# Mutations in a minibinder against a Thermosulfurimonas methyltransferase

The starting design was a helical minibinder of 64 residues that lay against a Thermosulfurimonas methyltransferase, mainly through its third helix. All structures and binding outcomes here came from computational prediction, not measurement.

Target sequence: MAHVFNPRDKHKLDSPERKRRLPAEAILKEFGLRKGDWFLDIGCGTGYFTLPAGRLVGPSGKVYAVDISRELLNELKSRAEKSGLTNIECIKSHTYEIPLPSGLAEKALLAFVLHEVEERAKFLSEIRRLLKPGGQLFVLEWQKKKTDMGPPVEERLSEDEVIRVLNRVGFEILRSSSLSDWFWLLIAQKTS

Starting binder: DFERDHAELLAEVLRRRDRARARGPRARREAKRIIRARIRAFGDRYPEHEYDRFMLLANIRGLR

Folding the sequences together gives this model.
């Protein structure tokens, strides 16, 4: 049967939803994730960024997938096994205490996590501890404006307020930009 | 169909989240449990749609 183009379906092919996608591999590459990196996915959930990160850093690198939810980590572990990835380690943590050594990783990601944290400076100080000297923190968050989904706007963070907290805790901002209509991104570097 | 199932689940997630926010910690924990179970079932049915699953979960990450 020949494909019949439905005019109602055309708007889905060109829809704003496609422009709001988060292609995980492309985003991780834009953050500068490289083969051999040791990478922390903080608040990893079921591994949307963890699994592509594992592929990108390769067998010479390592991904620590950190979350407070054992349930989500169990699901992530199962998905990593099905994908044949052996360089991913799941870490059950508390919000302000991550059971990993200081100076462990080159890079860390906070994807849609920071707006959920009450004591942000305390939280970011713990992440700073885990990073090597010169290590980088990637922050991905919702634009502070109305969107079709995501947290309420009043719970969202602006780039400026996050930059201020990062500076205070001991990070220097390398990059701050809009990723899309729905998201912004930020790259910060641990100061000595 | 994926599009219909996704739209229906999103509407339910938002409704349950907003209702639970108004009621308190016990309601919030129960809403999280119910929503996560439904999102897991959706993910099992549509395993190639990891982005949509991730975004559905994002609606409840800050539920307090």
């Amino acid at each position: 049967m020949a494909h019949v183009f439905n005019p109602r379906d055309k708007h889905k092919l060109d829809s704003p939803e496609r422009k709001r996608r988060l292609p995980a591999e492309a985003i991780l590459k834009e953050f500068g994730l490289r083969k051999g990196d040791w990478f922390l996915d903080i608040g990893c959930g079921t591994g949307y960024f963890t699994l592509p990160a594992g592929r990108l850093v390769g067998p010479s690198g390592k991904v620590y997938a950190v979350d407070i939810s054992r349930e989500l980590l169990n699901e992530l572990k199962s998905r990593a096994e099905k994908s044949g990835l052996t360089n991913i380690e799941c870490i059950k943590s508390h919000t302000y205490e991550i059971p990993l050594p200081s100076g462990l990783a080159e890079k860390a990601l906070l994807a849609f996590v920071l707006h959920e944290v009450e004591e942000r400076a305390k939280f970011l100080s713990e992440i700073r501890r885990l990073l090597k000297p010169g290590g980088q923190l990637f922050v991905l968050e919702w634009q502070k404006k109305k969107t079709d989904m995501g947290p309420p706007v009043e719970e969202r963070l602006s780039e400026d307020e996050v930059i201020r907290v990062l500076n205070r805790v001991g990070f220097e901002i390398l990059r701050s930009s809009s990723l899309s209509d729905w998201f912004w991104l930020l790259i910060a570097q641990k100061t000595s | 169909d994926f599009e219909r199932d996704h739209a229906e689940l999103l509407a339910e997630v938002l409704r349950r989240r907003d209702r639970a926010r108004a009621r308190g910690p016990r309601a919030r924990r129960e809403a999280k449990r119910i929503i996560r179970a439904r999102i897991r079932a959706f993910g099992d049915r549509y395993p190639e749609h990891e982005y949509d699953r991730f975004m559905l979960l994002a609606n409840i990450r800050g539920l307090r």

On binder helix 3, Tyr51, Phe54 and Met55 covered a hydrophobic patch that included target Leu22, Tyr48, Phe49, Phe112 and Trp142, while binder Arg61 paired with target Glu116. Helix 1 ran beside the target stretch from Met149 to Glu155. Each candidate was made from, and compared with, the best design so far, called the parent.

## E50L, R53M and F54Y

Binder Glu50 and Arg53 formed salt bridges with target Arg79 and Glu75, respectively, and binder Phe54 lay against target Tyr48, Phe49 and Phe112. Replacing all three was predicted to diminish binding, and the parent was retained. No reliable placement emerged; lost charge pairs or a hydroxyl in the aromatic patch may have contributed.

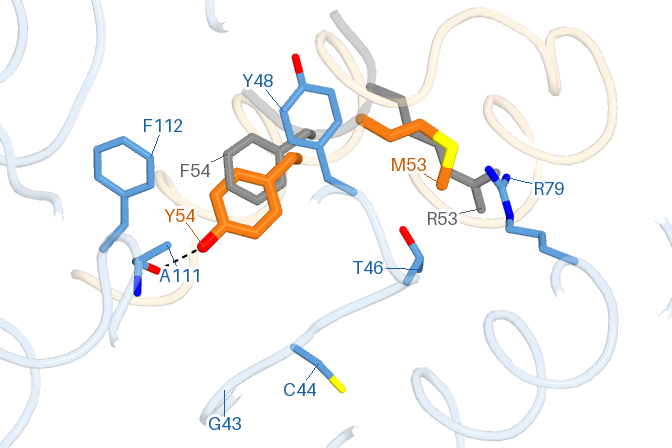
F54Y and R53M near target Tyr48, Arg79 and Phe112, with old side chains gray, new ones orange and target residues blue. These views use one predicted model apiece and draw its polar contacts as dashes; the description keeps to bonds found in a majority of the models.

## Y51F and R53Y

Binder Tyr51 touched target Arg21, Leu22 and Tyr48 and hydrogen-bonded to the Arg20 backbone. Binder Arg53 paired with target Glu75 but sat near positively charged Arg79. The modelled interface improved, and this candidate became the parent.

Phe51 now reached target Phe183, and Tyr53 hydrogen-bonded to target Glu75. Binder Arg36 and Arg40 gained salt bridges to target Glu71 and Glu75, although binder Glu50 lost its own. Better hydrophobic packing and less repulsion were both plausible causes.

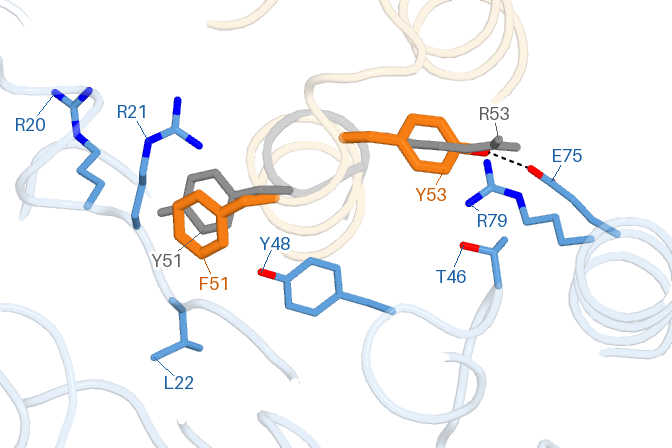
Y51F and R53Y with target Arg20, Leu22, Tyr48, Glu75 and Arg79.

## R21H

Binder Arg21, on helix 1, formed a salt bridge with target Glu155. Histidine was computed to be roughly neutral and was not adopted. It made no lasting contact, suggesting that this bridge mattered little.

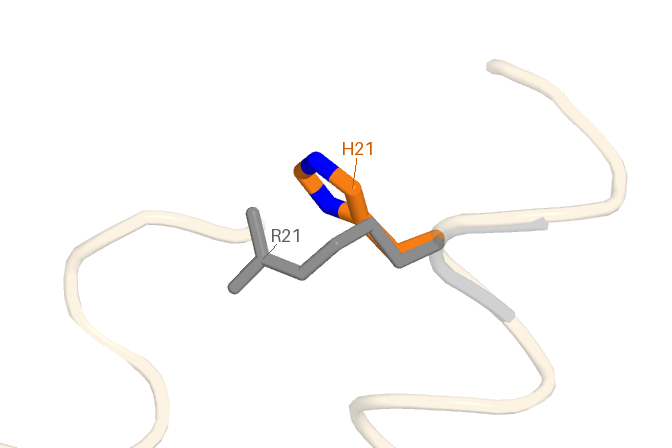
R21H, with the old binder overlaid on the new pose and no target residue near enough to draw.

## A58Q

Binder Ala58, on helix 3, had no consistent target partner. Glutamine was predicted to boost binding and was carried forward. It reached target Phe112, probably filling space that alanine left empty, while binder Phe2 lost contact with target Glu17.

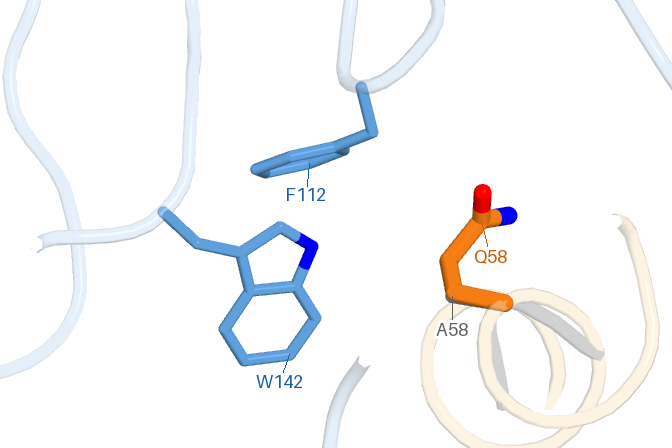
A58Q beside target Phe112 and Trp142.

## F2S, M55L and L57M

Binder Phe2 and Leu57 only grazed target Arg20 and Thr46, respectively, whereas binder Met55 touched target Phe112, Trp142, Met149 and Phe183. The combination was computed to be favorable and became the parent.

The binder shifted, with Ser2 free, Leu55 against target Phe112 and Trp142, and Met57 against target Thr46 and Leu72. Helix 1 gained contacts, including a salt bridge from Arg17 to target Glu155. The mutations may together have seated helix 3 better.

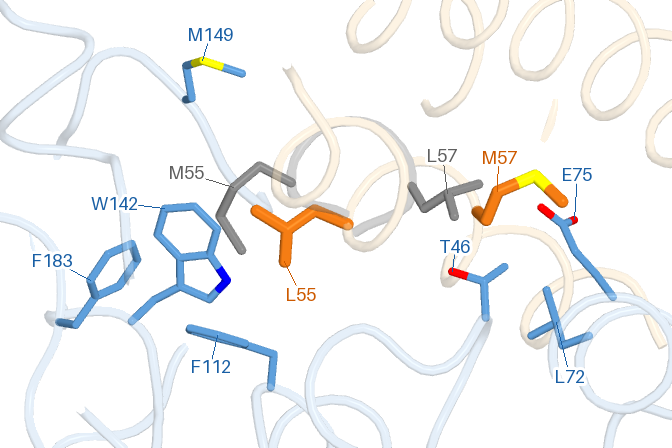
M55L and L57M among target Thr46, Leu72, Phe112 and Trp142.

## F51Y and L55K

Binder Phe51 nestled among target Leu22, Tyr48, Phe112 and Phe183, and binder Leu55 met target Phe112 and Trp142. The modelled interface deteriorated sharply, so both mutations were dropped. The candidate could not be placed with confidence. Burying lysine's charge was a likely cost, though the added hydroxyl could also have hurt.

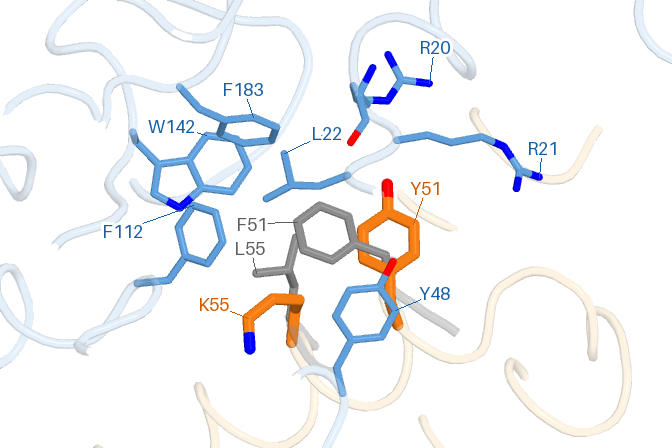
F51Y and L55K overlaid on the parent's pose, near target Leu22, Tyr48, Phe112 and Trp142.

## L55M

Binder Leu55, against target Phe112 and Trp142, reverted to methionine. This was computed to be unfavorable, and leucine stayed. Methionine touched the same residues, so local contacts did not explain the result. Elsewhere, binder Glu3 left target Glu17 and binder Arg36 lost its bridge to target Glu71, perhaps reflecting altered seating.

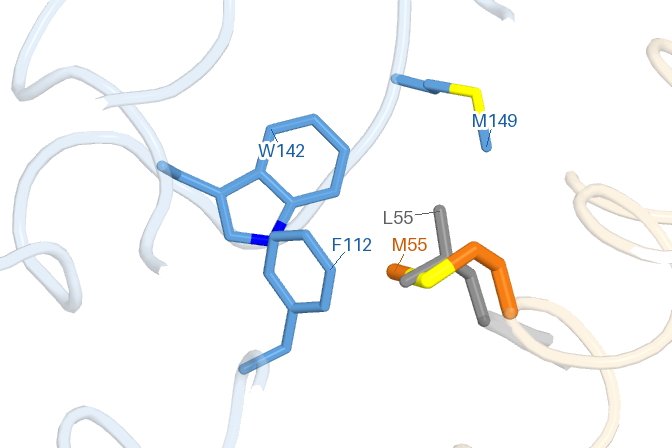
L55M with target Phe112, Trp142 and Met149.

## E50F and R61E

Binder Glu50 rested against target Tyr48, while binder Arg61 formed salt bridges with target Asp67 and Glu116. The pair of mutations was predicted to diminish binding greatly and was discarded. No dependable pose was found. Glutamate facing acidic residues would probably be repelled, although the effect of E50F was not separated.

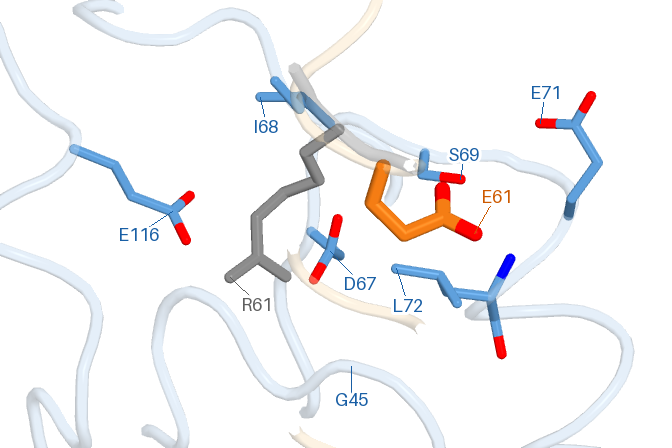
R61E overlaid on the parent's pose, near target Asp67, Ile68 and Glu116.

## E50N and F51L

Binder Glu50 and Phe51 both touched target Tyr48, with the ring also reaching Leu22, Phe112 and Phe183. This candidate was computed to be strongly unfavorable, leaving the parent in place. Its position was uncertain. Leucine may have been too small for the patch, or asparagine a poor substitute for glutamate.

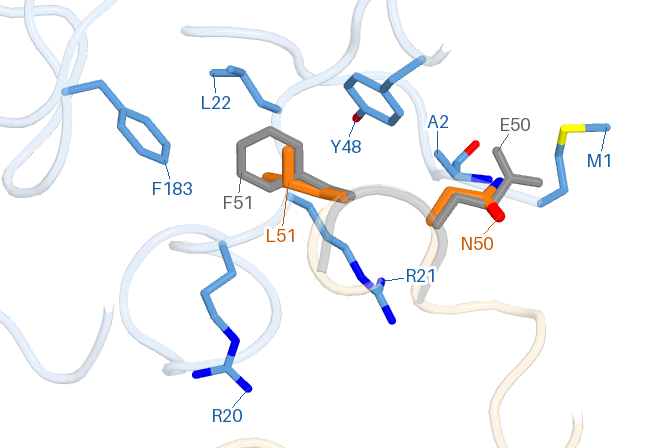
F51L and E50N near target Arg21, Leu22, Tyr48 and Phe183.

## L10V and Y53W

Binder Leu10, on helix 1, touched target Gly150; binder Tyr53 lay against target Thr46 and hydrogen-bonded to Glu75. The modelled interface deteriorated severely, and neither mutation was kept. With no trustworthy pose, the reasons remained tentative: tryptophan was bulkier and lacked the hydroxyl, while valine had less reach.

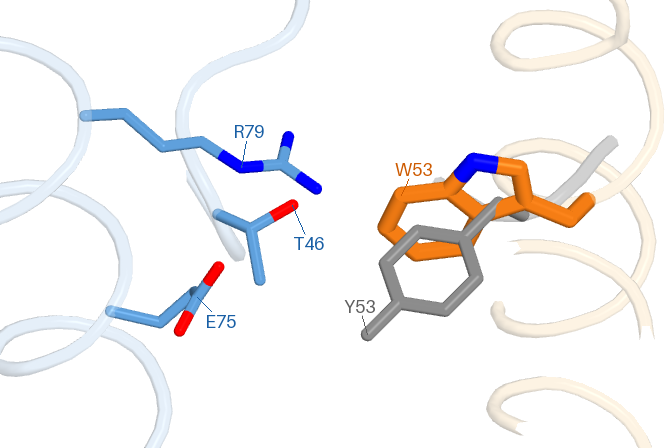
Y53W with target Thr46, Glu75 and Arg79.

## D5E

Binder Asp5, on helix 1, made no persistent target contact. Predicted binding was essentially unchanged, and the parent stood. Glu5 also found no partner, as might be expected of a conservative change outside the interface, though binder Arg61 lost some packing against target Asp67.

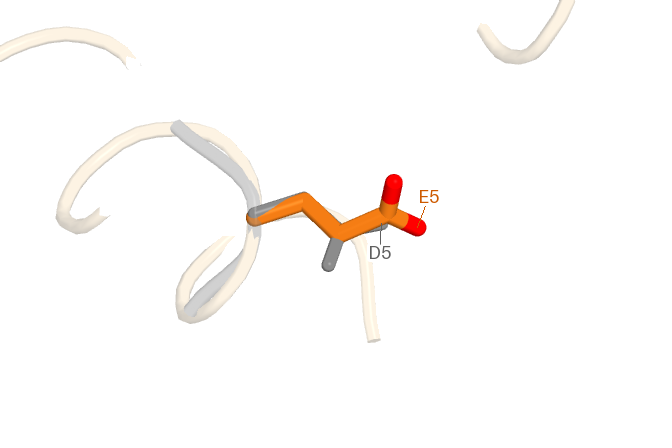
D5E, with no target residue close enough to show.

## F54Y and L55W

Binder Phe54 contacted target Tyr48 and Phe49, next to binder Leu55 on target Phe112 and Trp142. Enlarging both was predicted to diminish binding steeply, and the candidate was set aside. It had no well-defined placement. Crowding or a buried hydroxyl was plausible; both candidates containing F54Y fared poorly, but neither tested it alone.

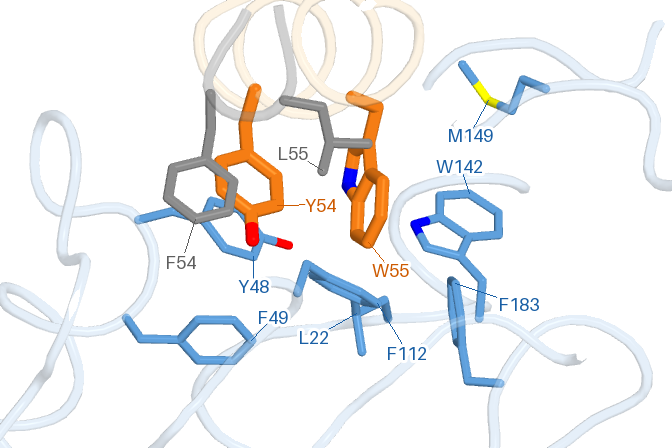
F54Y and L55W among target Tyr48, Phe49, Phe112 and Trp142.

## S2F and D52E

Neither binder Ser2, on helix 1, nor Asp52, on helix 3, held a stable target contact. The modelled interface improved, and both mutations entered the parent. Phe2 remained free, Glu52 brushed target Met149, and binder Leu55 gained contact with that methionine. Better coverage of Met149 may have outweighed packing lost at target Glu17 and Asp67, but the contacts offered only a weak explanation.

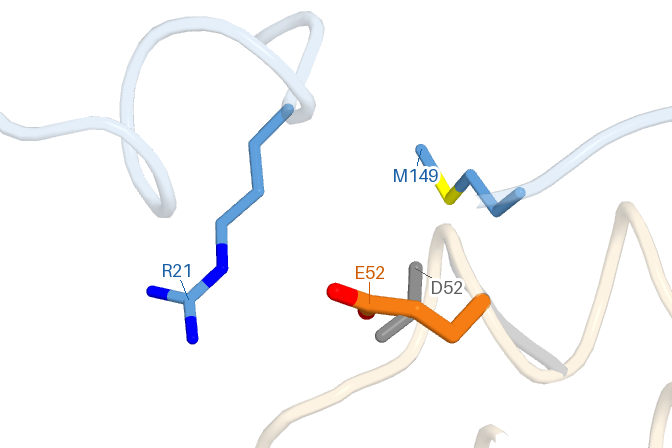
D52E near target Arg21 and Met149.

## R17I and R61Q

Binder Arg17 paired with target Glu155; binder Arg61 bridged target Asp67 and Glu116 and hydrogen-bonded to the Gly43 backbone. Removing both charges was computed to be highly unfavorable, so the arginines stayed. Ile17 had no regular partner. Gln61 touched target Ile68 and Leu72 and hydrogen-bonded to Asp67, which apparently could not replace the lost salt bridges.

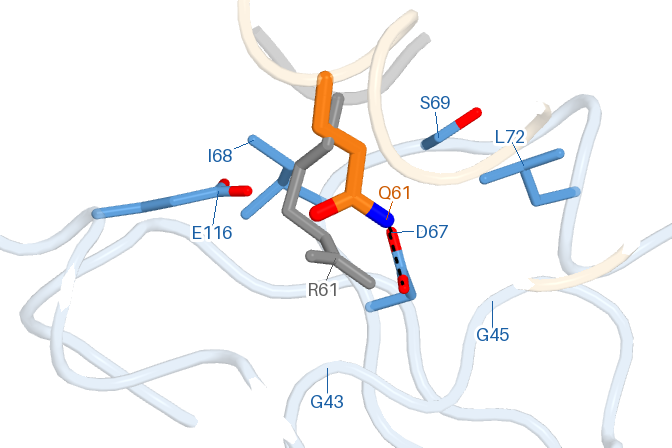
R61Q with target Gly43, Asp67, Ile68, Leu72 and Glu116.

## E3K and I60Y

Binder Glu3, on helix 1, paired with target Arg20 near Glu17, and binder Ile60, on helix 3, skimmed target Ser69. The modelled interface deteriorated greatly, and the parent was kept. Lys3 made no lasting contact, while Tyr60 hydrogen-bonded to target Glu71, which lost its salt bridge with binder Lys32. Either broken charge pair could have contributed.

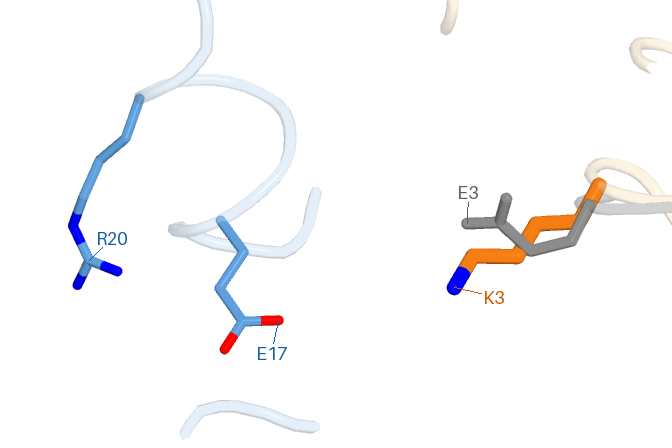
E3K beside target Glu17 and Arg20.

## Y51F, D52E, R53Y, M55L, L57M and A58Q together

The best design carried these mutations, with position 2 back at phenylalanine. It was predicted to bind far better than the start, through a confidently modelled interface.

Final binder: DFERDHAELLAEVLRRRDRARARGPRARREAKRIIRARIRAFGDRYPEHEFEYFLLMQNIRGLR

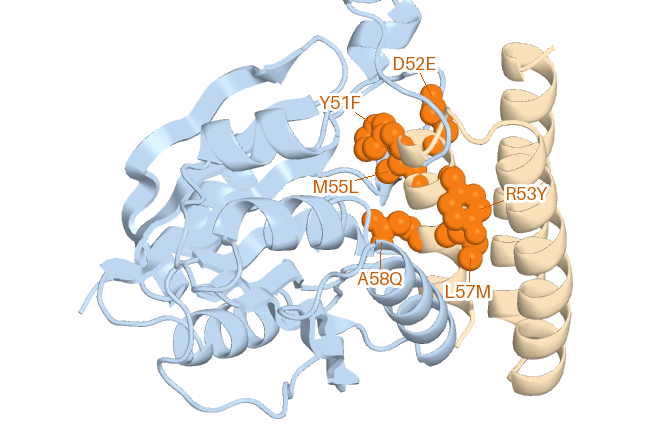
The final complex, with the target pale blue, the binder pale orange and side chains that differ from the start as orange spheres.

The predictions favored a hydrophobic face on binder helix 3, with Phe51, Phe54 and Leu55 covering the patch around target Tyr48, Phe112 and Trp142. Single mutations supported leucine over methionine at 55 and glutamine over alanine at 58, where it finally hydrogen-bonded to the target Phe112 backbone. Other preferences rested on combined mutations: Tyr53 facing target Glu75, Met57 reaching target Thr46 and Leu72, and Glu52 near target Met149.

Around this core, the models favored positive side chains opposite target acids, notably binder Arg61 at Asp67 and Glu116, and binder Arg17 at Glu155. They disfavored combinations that removed those charges, reversed binder Glu3, replaced Glu50, shrank Phe51, enlarged Tyr53, added a hydroxyl at 54, or put charge or bulk at 55.